# An antibody Fv against a Burkholderiaceae TonB family protein

The starting design is an antibody Fv that lies across the strands of a TonB family protein from Burkholderiaceae and reaches toward the loop at the end of the target sequence.

Target: MQVSAPKNVPTLQCNFVKPDYPSMSRRRGESGTAYIHFVVGVTGKIESVDLEKSSGYPRLDDAARDAMRSTTCRPYIENGQAIRAARTQPYNFGLTD

Starting design: VH: QVQLQESGPGLVKPSETLSLTCTVSGFSVSRHPWHWVRQAPGKGLEWLGVIRPGGSTTYNTPFTSRLTISVDTSKNQFSLKLSSVTAADTAVYYCARELLLSLDHWGQGTLVTVSS VL: EIVLTQSPDFQSVTPKEKVTITCRASQSVIMALHWYQQKPDQSPKLLIKHAEFLDSGIPSRFSGSGSGTDFTLTINSLEAEDAATYYCQQNYDKISTFGQGTKLEIK

Backbone model:
Amino acid sequence: MQVSAPKNVPTLQCNFVKPDYPSMSRRRGESGTAYIHFVVGVTGKIESVDLEKSSGYPRLDDAARDAMRSTTCRPYIENGQAIRAARTQPYNFGLTD
Amino acid sequence: QVQLQESGPGLVKPSETLSLTCTVSGFSVSRHPWHWVRQAPGKGLEWLGVIRPGGSTTYNTPFTSRLTISVDTSKNQFSLKLSSVTAADTAVYYCARELLLSLDHWGQGTLVTVSS
Amino acid sequence: EIVLTQSPDFQSVTPKEKVTITCRASQSVIMALHWYQQKPDQSPKLLIKHAEFLDSGIPSRFSGSGSGTDFTLTINSLEAEDAATYYCQQNYDKISTFGQGTKLEIK
Repeated sequence: MQVSAPKNVPTLQCNFVKPDYPSMSRRRGESGTAYIHFVVGVTGKIESVDLEKSSGYPRLDDAARDAMRSTTCRPYIENGQAIRAARTQPYNFGLTD
Repeated sequence: QVQLQESGPGLVKPSETLSLTCTVSGFSVSRHPWHWVRQAPGKGLEWLGVIRPGGSTTYNTPFTSRLTISVDTSKNQFSLKLSSVTAADTAVYYCARELLLSLDHWGQGTLVTVSS
Repeated sequence: EIVLTQSPDFQSVTPKEKVTITCRASQSVIMALHWYQQKPDQSPKLLIKHAEFLDSGIPSRFSGSGSGTDFTLTINSLEAEDAATYYCQQNYDKISTFGQGTKLEIK
């Protein structure tokens, strides 16, 4: 049985979790932005988490995925019905001098 | 505070090399990508190129044969050289810092006129 | 090369009104789309980064939205000091590009 493709939506109401900056990445001076594509199911649970564009560092990318997996969202309602919805979230890992 | 200041000759003769330096204070030049952007009089912004930590560069396609961007860590500076200039290269030249993909700090700009 | 097309090129606007500027990319830039304000004889100033996040110190009347190819900058209740030229920029690709600019004038 095929599930309908999620709809790309302009906004989602989510409690995004701030990623933990990996200690090894901090020591090595690694920084960048990861773009995470995610799907919110009809119950508001995250159904998928995909790296859409890498930060340039696998450790930072993994931290971003972990933060997204910990995120909760409200179901996206269209015409009185919850649908599967998708968006992209940037995760910034910046170092200050 | 982070500050960027462009410097170099304001007048360059056709066919010669335009050479500019951006002096960076408040941050290490080795820790961020650094961009050059120009703006011809009355025109929009034109991206020229970037130098990244480690020294790799990317140049906008029309400039790949004429543009060199380099960094001098001992002086905390990065530079632009544009060879074989014409009147079309007359513009205000800006240096800028990239932080997490956006250009968050810009120099004040310096006008370079290409004229006989 | 990713071409960014802004609309409109020019707009004359009454203070306190809502202004909408669009930027369309020739291919997806995800959310690596940034907005800059440039006042006459000044350097560009970062307004919005990653399509929708205000830079520090930017007034809340500015907002951004979009992802993929279609992006919008909105100024809710325009102020006189907002007269400027606005540029979108993508830094998704190795070769970055700017939109052609949108000039806003007051009255």

Residues are numbered sequentially along each chain, without an antibody numbering scheme. The light chain covers the strands around target Y35 and P90. Heavy L100 rests against target G32, N92, F93 and G94, while heavy F27 and R31 meet target D97 in the terminal loop.

Every structure here, like every gain, loss or tie, is a computational estimate rather than a measurement. Each mutant is made from, and compared with, the incumbent, the best design so far.

## The strand face and its edges

Q: Does predicted binding survive heavy S28->T, heavy L99->E, light F53->Y and light N91->S intact?

A: Yes, and it improves, so this mutant becomes the incumbent. Light Y53, in CDR-L2, keeps the ring packing on target P90 and adds a hydrogen bond to target Q89. The other new residues make no steady target contact, and light I30 loses its contact with target T88. The added hydroxyl is a plausible contributor, but no mutation is isolated.

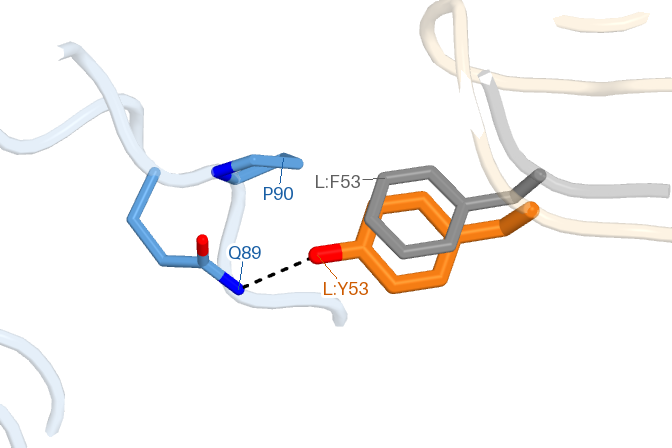
Light F53->Y beside target Q89 and P90, with the old side chain gray, the new one orange and target residues blue. Here and below, any dashes link polar atoms that lie close in one sampled model; a bond that most other predictions lack is treated as absent in the text.

Q: Do heavy F27->K, heavy L100->H, light A32->F and light H50->I undermine what the incumbent does well?

A: Yes, predicted binding is far worse, with no reliable placement on the target. In the incumbent, heavy F27 and L100 both pack against the target, light A32 touches target Y35, and light H50 hydrogen-bonds to target Y35 and N92. Isoleucine's side chain cannot make those bonds, though any of the mutations could be responsible.

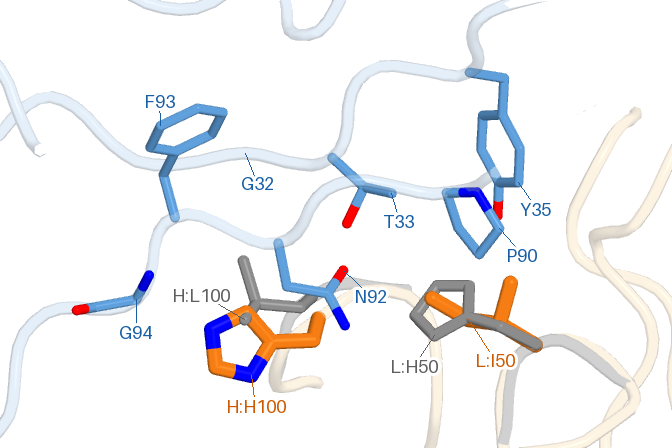
Heavy L100->H and light H50->I, laid onto the incumbent's pose, with target G32, T33, Y35, P90 and N92 to G94.

Q: Would you keep or drop the mutant with heavy L100->V and light M31->S?

A: Drop it; predicted binding suffers badly, and the arrangement of the complex becomes uncertain. Heavy L100, in CDR-H3, reaches the patch around target N92, and light M31, in CDR-L1, lies against target Y35, R87, T88 and P90. Both replacements are shorter and may disturb that packing, but their effects cannot be separated.

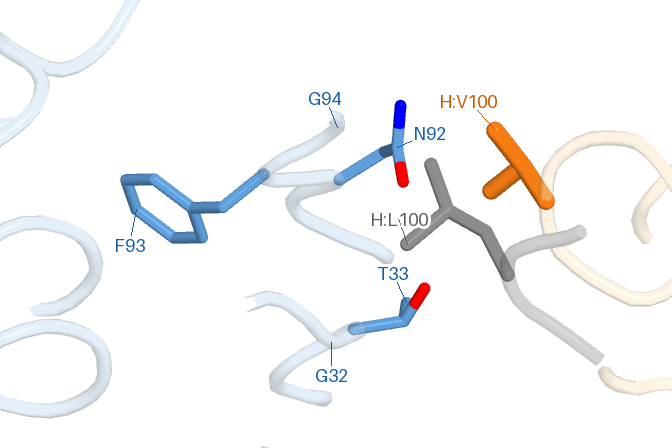
Heavy L100->V near target G32, T33, N92, F93 and G94.

Q: Rate light A32->I with light H50->Q: helps, hurts, or neutral?

A: The pair hurts predicted binding greatly, leaving no dependable pose. Light A32 in CDR-L1 and H50 in CDR-L2 converge on target Y35. Isoleucine may crowd that tyrosine, while glutamine remains polar but lacks the ring that histidine offers to target T33 and P90.

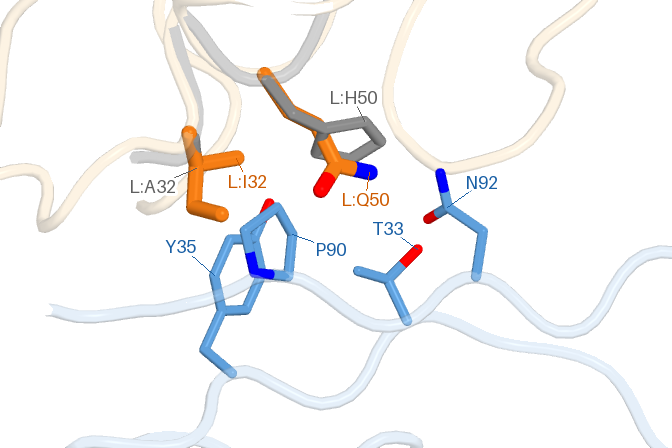
Light H50->Q and A32->I, laid onto the incumbent's pose, with target T33, Y35, P90 and N92.

Q: In which direction do light E52->V and light Y92->W push predicted binding?

A: Sharply downward, and the model cannot settle on a complex. Valine cannot form the salt bridge that light E52 makes with target R87. Light Y92, in CDR-L3, holds target K53 through packing and a backbone hydrogen bond, which a larger ring might disturb. Either change could account for the loss.

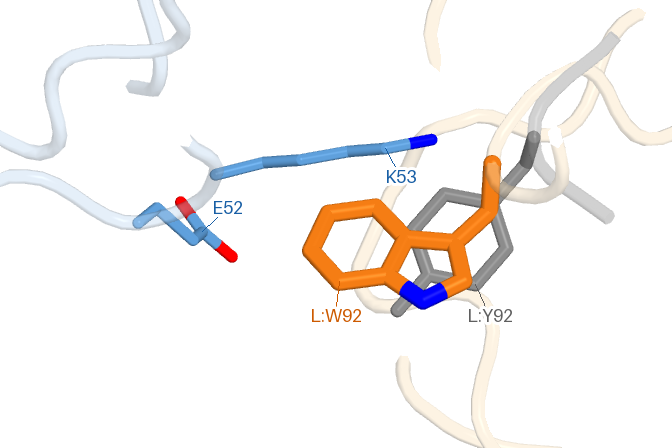
Light Y92->W beside target E52 and K53.

## CDR-H3 beside target N92

Q: In the model, does heavy L100->G tighten or loosen the complex?

A: It tightens the modelled complex, and this mutant becomes the incumbent. Leucine's packing on target G32, N92, F93 and G94 disappears, and glycine only grazes target T33 and N92. Meanwhile, heavy E99 gains a hydrogen bond to target N92, and heavy L101 gains packing on target T33. Light H50 gives up both of those partners, and light M31 leaves target P90. Glycine's small size or flexibility may let its neighbours engage the strands.

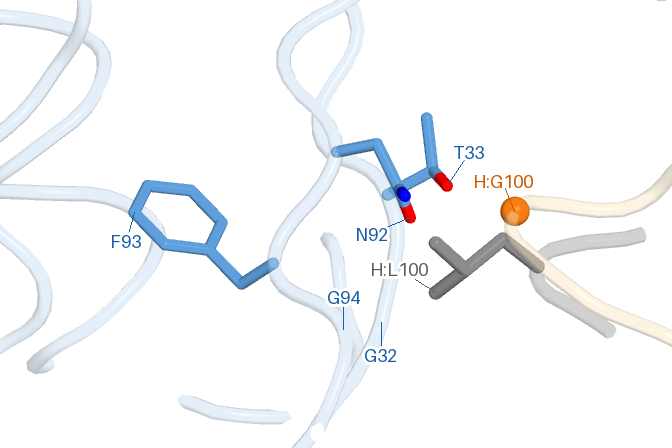
Heavy L100->G near target G32, T33, N92, F93 and G94.

## The light-chain loops and their heavy-chain neighbours

Q: Does predicted binding survive light M31->Q intact?

A: No, it weakens greatly. Glutamine retains methionine's packing on target R87 and T88 and even hydrogen-bonds to the T88 backbone. However, the pose shifts, and light A32 loses contact with target Y35. The new bond apparently does not repay the disturbance of putting a polar amide in a hydrophobic side chain's place.

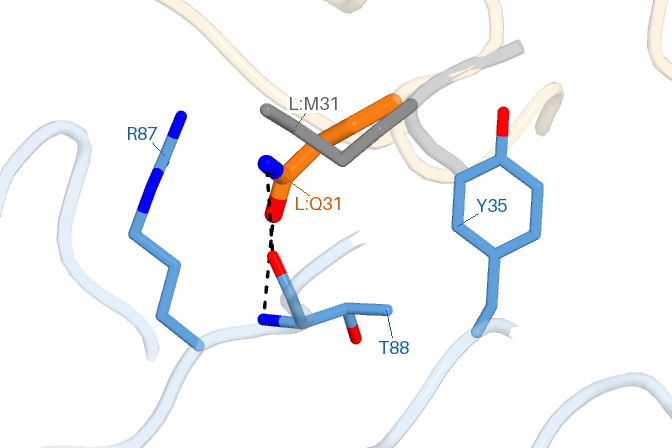
Light M31->Q with target Y35, R87 and T88.

Q: Does light A32->L undermine what the incumbent does well?

A: Yes, severely in the prediction, which yields no trustworthy pose. Alanine's methyl group already reaches target Y35, so leucine probably has too little room. Because this mutation stands alone, the loss can be traced to this position.

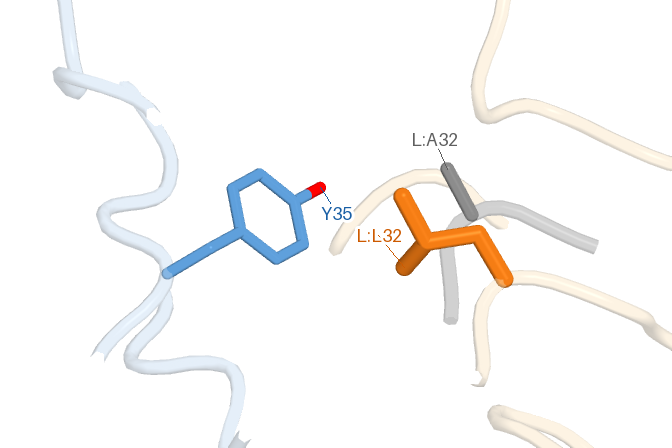
Light A32->L beside target Y35.

Q: Would you keep or drop the mutant pairing light A32->L with light Y92->F?

A: Drop it; predicted binding falls steeply, and the placement is again uncertain. Phenylalanine preserves a ring that could face target K53, but it does not rescue the design. The leucine, presumably crowding target Y35, is enough to explain the result.

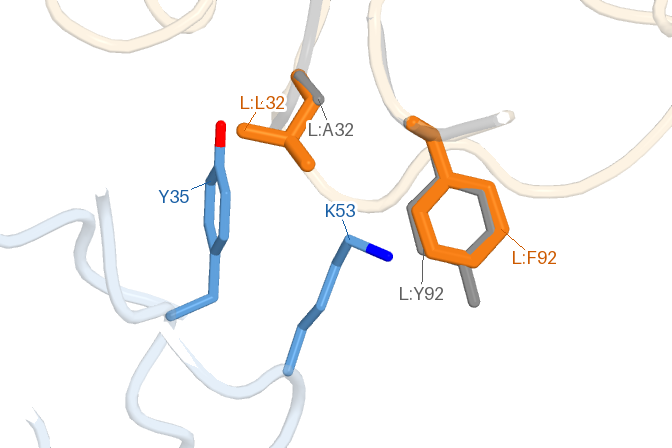
Light Y92->F and A32->L, laid onto the incumbent's pose, with target Y35 and K53.

Q: Rate heavy T28->S, heavy G100->L, light Y53->F and light Y92->F together: helps, hurts, or neutral?

A: The set hurts predicted binding badly, and no convincing complex emerges. It reverses the favorable glycine mutation, removes the light Y53 hydroxyl near target Q89, and alters heavy T28, which hydrogen-bonds to target D97 in the incumbent. The starting design accommodates all three restored residues, so these contacts do not fully explain so large a loss.

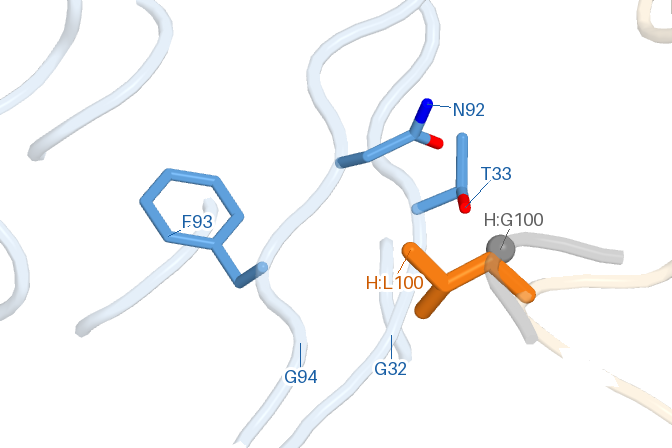
Heavy G100->L near target G32, T33, N92, F93 and G94.

Q: In which direction does light Y92->F alone push predicted binding?

A: Nowhere; it stays about the same, and the incumbent keeps its tyrosine. Phenylalanine makes the same packing and backbone hydrogen bond with target K53. The hydroxyl therefore seems dispensable, which points to the other mutations in the previous two mutants.

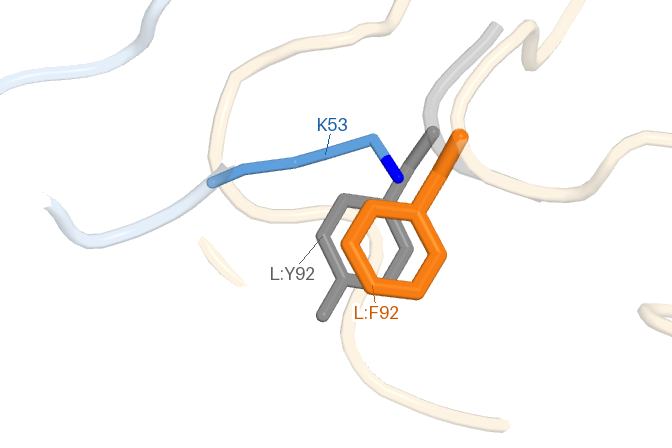
Light Y92->F beside target K53.

Q: In the model, does light Y53->P tighten or loosen the complex?

A: It greatly loosens the modelled complex, whose pose becomes unreliable. Proline offers neither tyrosine's aromatic surface for target P90 nor its hydroxyl for target Q89. It also restricts the backbone, which may distort the loop carrying light H50 and E52.

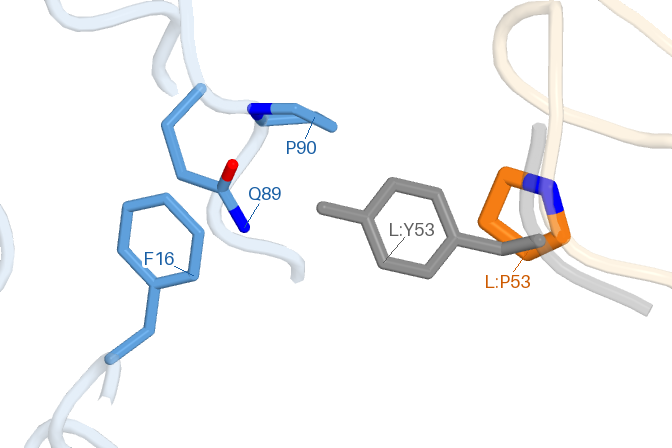
Light Y53->P with target F16, Q89 and P90.

Q: Does predicted binding survive heavy L101->T, light I30->V, light H50->F and light E52->L intact?

A: No, it weakens drastically, with no clear docking position. Heavy L101, light I30 and light H50 all contact target Y35 in the incumbent, so its surroundings change on several sides. Phenylalanine cannot replace histidine's hydrogen bond, and leucine cannot pair with the charge of target R87. The share of each mutation is unknown.

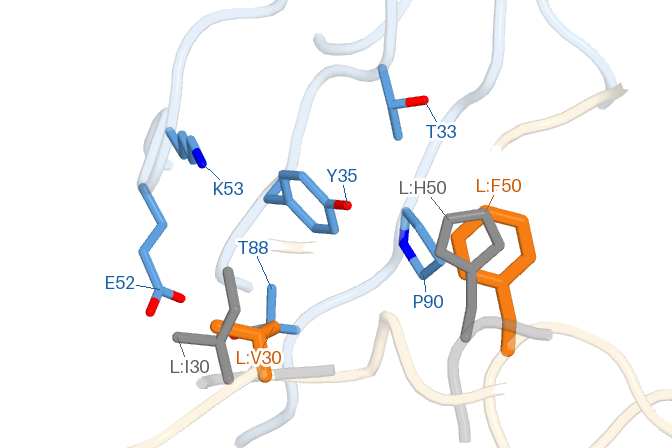
Light I30->V and H50->F with target T33, Y35, E52, K53, T88 and P90.

## The heavy-chain loops, from target T33 to D97

Q: Do heavy E99->L, heavy G100->N, light Y92->F and light S96->P undermine what the incumbent does well?

A: Yes, predicted binding is much poorer, and the pose is unresolved. Leucine forfeits glutamate's hydrogen bond to target N92, and asparagine adds bulk where removing it helps. Light S96 has no steady target contact, but proline there could reshape CDR-L3. None of these possible causes is isolated.

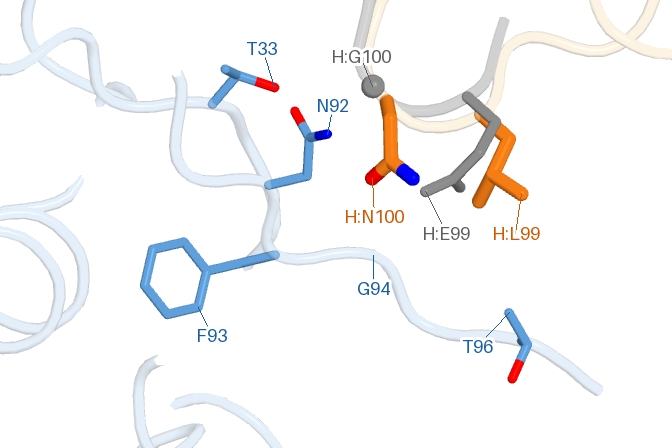
Heavy G100->N and E99->L with target T33, N92, F93, G94 and T96.

Q: Would you keep or drop the heavy L101->G mutant?

A: Keep it; predicted binding improves, making it the incumbent. Leucine's packing on target T33 and Y35 is lost, and glycine makes no lasting contact of its own. In exchange, the heavy G100 backbone hydrogen-bonds to target T33, and light H50 regains its packing there. Removing the side chain may let the loop's backbone fit the strand more closely.

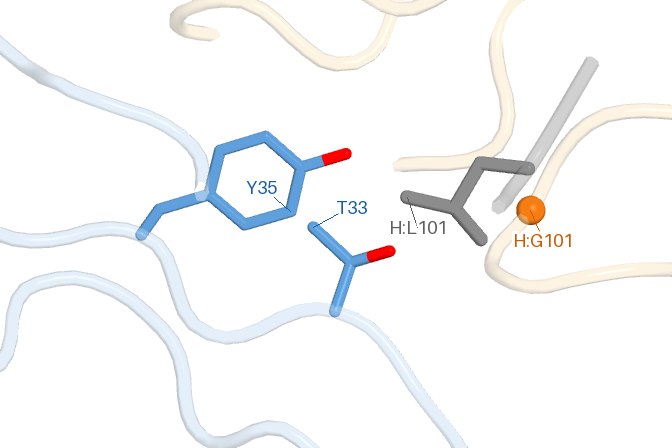
Heavy L101->G beside target T33 and Y35.

Q: Rate heavy T28->I with heavy P33->Q: helps, hurts, or neutral?

A: The pair helps predicted binding greatly and is carried forward. Heavy T28, in CDR-H1, has by now no steady target contact, whereas I28 packs against target D97 and shares a backbone-to-backbone hydrogen bond with it. Heavy R31 and H32 also gain packing on D97 as heavy F27 leaves it, and R31 hydrogen-bonds to the backbone of target R26, in a helix. Heavy position 33 has no steady contact before or after, but losing proline may free the loop, so neither mutation gets sole credit.

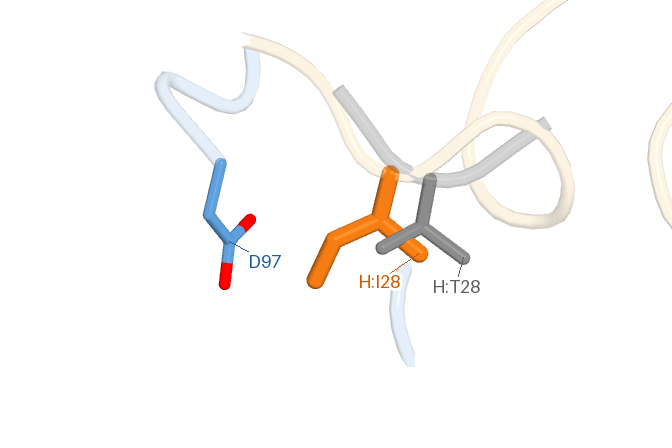
Heavy T28->I beside target D97.

## The whole interface

This last mutant is the best design overall, with a confidently modelled interface and far better predicted binding than the start. It carries heavy S28->I, P33->Q, L99->E, L100->G and L101->G, with light F53->Y and N91->S.

Final design: VH: QVQLQESGPGLVKPSETLSLTCTVSGFIVSRHQWHWVRQAPGKGLEWLGVIRPGGSTTYNTPFTSRLTISVDTSKNQFSLKLSSVTAADTAVYYCAREEGGSLDHWGQGTLVTVSS VL: EIVLTQSPDFQSVTPKEKVTITCRASQSVIMALHWYQQKPDQSPKLLIKHAEYLDSGIPSRFSGSGSGTDFTLTINSLEAEDAATYYCQQSYDKISTFGQGTKLEIK

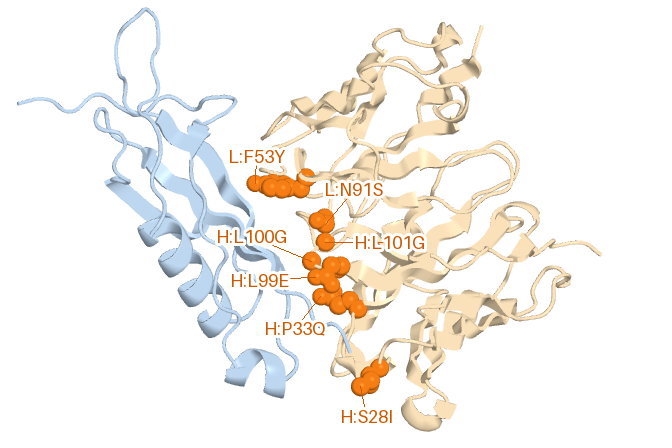
The final complex, with the target pale blue, the binder pale orange and side chains that differ from the start as orange spheres.

Around target Y35, the predictions favor a closely fitted light chain: hydrophobic I30 and M31, small A32, and H50 as a ring that can hydrogen-bond. Acidic light E52 pairs with target R87, and light Y53 serves both target Q89 and P90. At light 92, tyrosine or phenylalanine suits target K53. The case for light I30, H50 and E52 is less direct, since they change only alongside other residues.

On the heavy chain, the predictions favor glycines at 100 and 101, with the backbone meeting target T33 and E99 meeting target N92. They also favor I28 together with Q33, in a loop where I28, H32 and positively charged R31 gather around target D97.

The clearest things to avoid are a bulky residue at light 32, glutamine at light 31 and proline at light 53. Combinations that remove the light H50 ring or the light E52 charge are also predicted to bind far worse.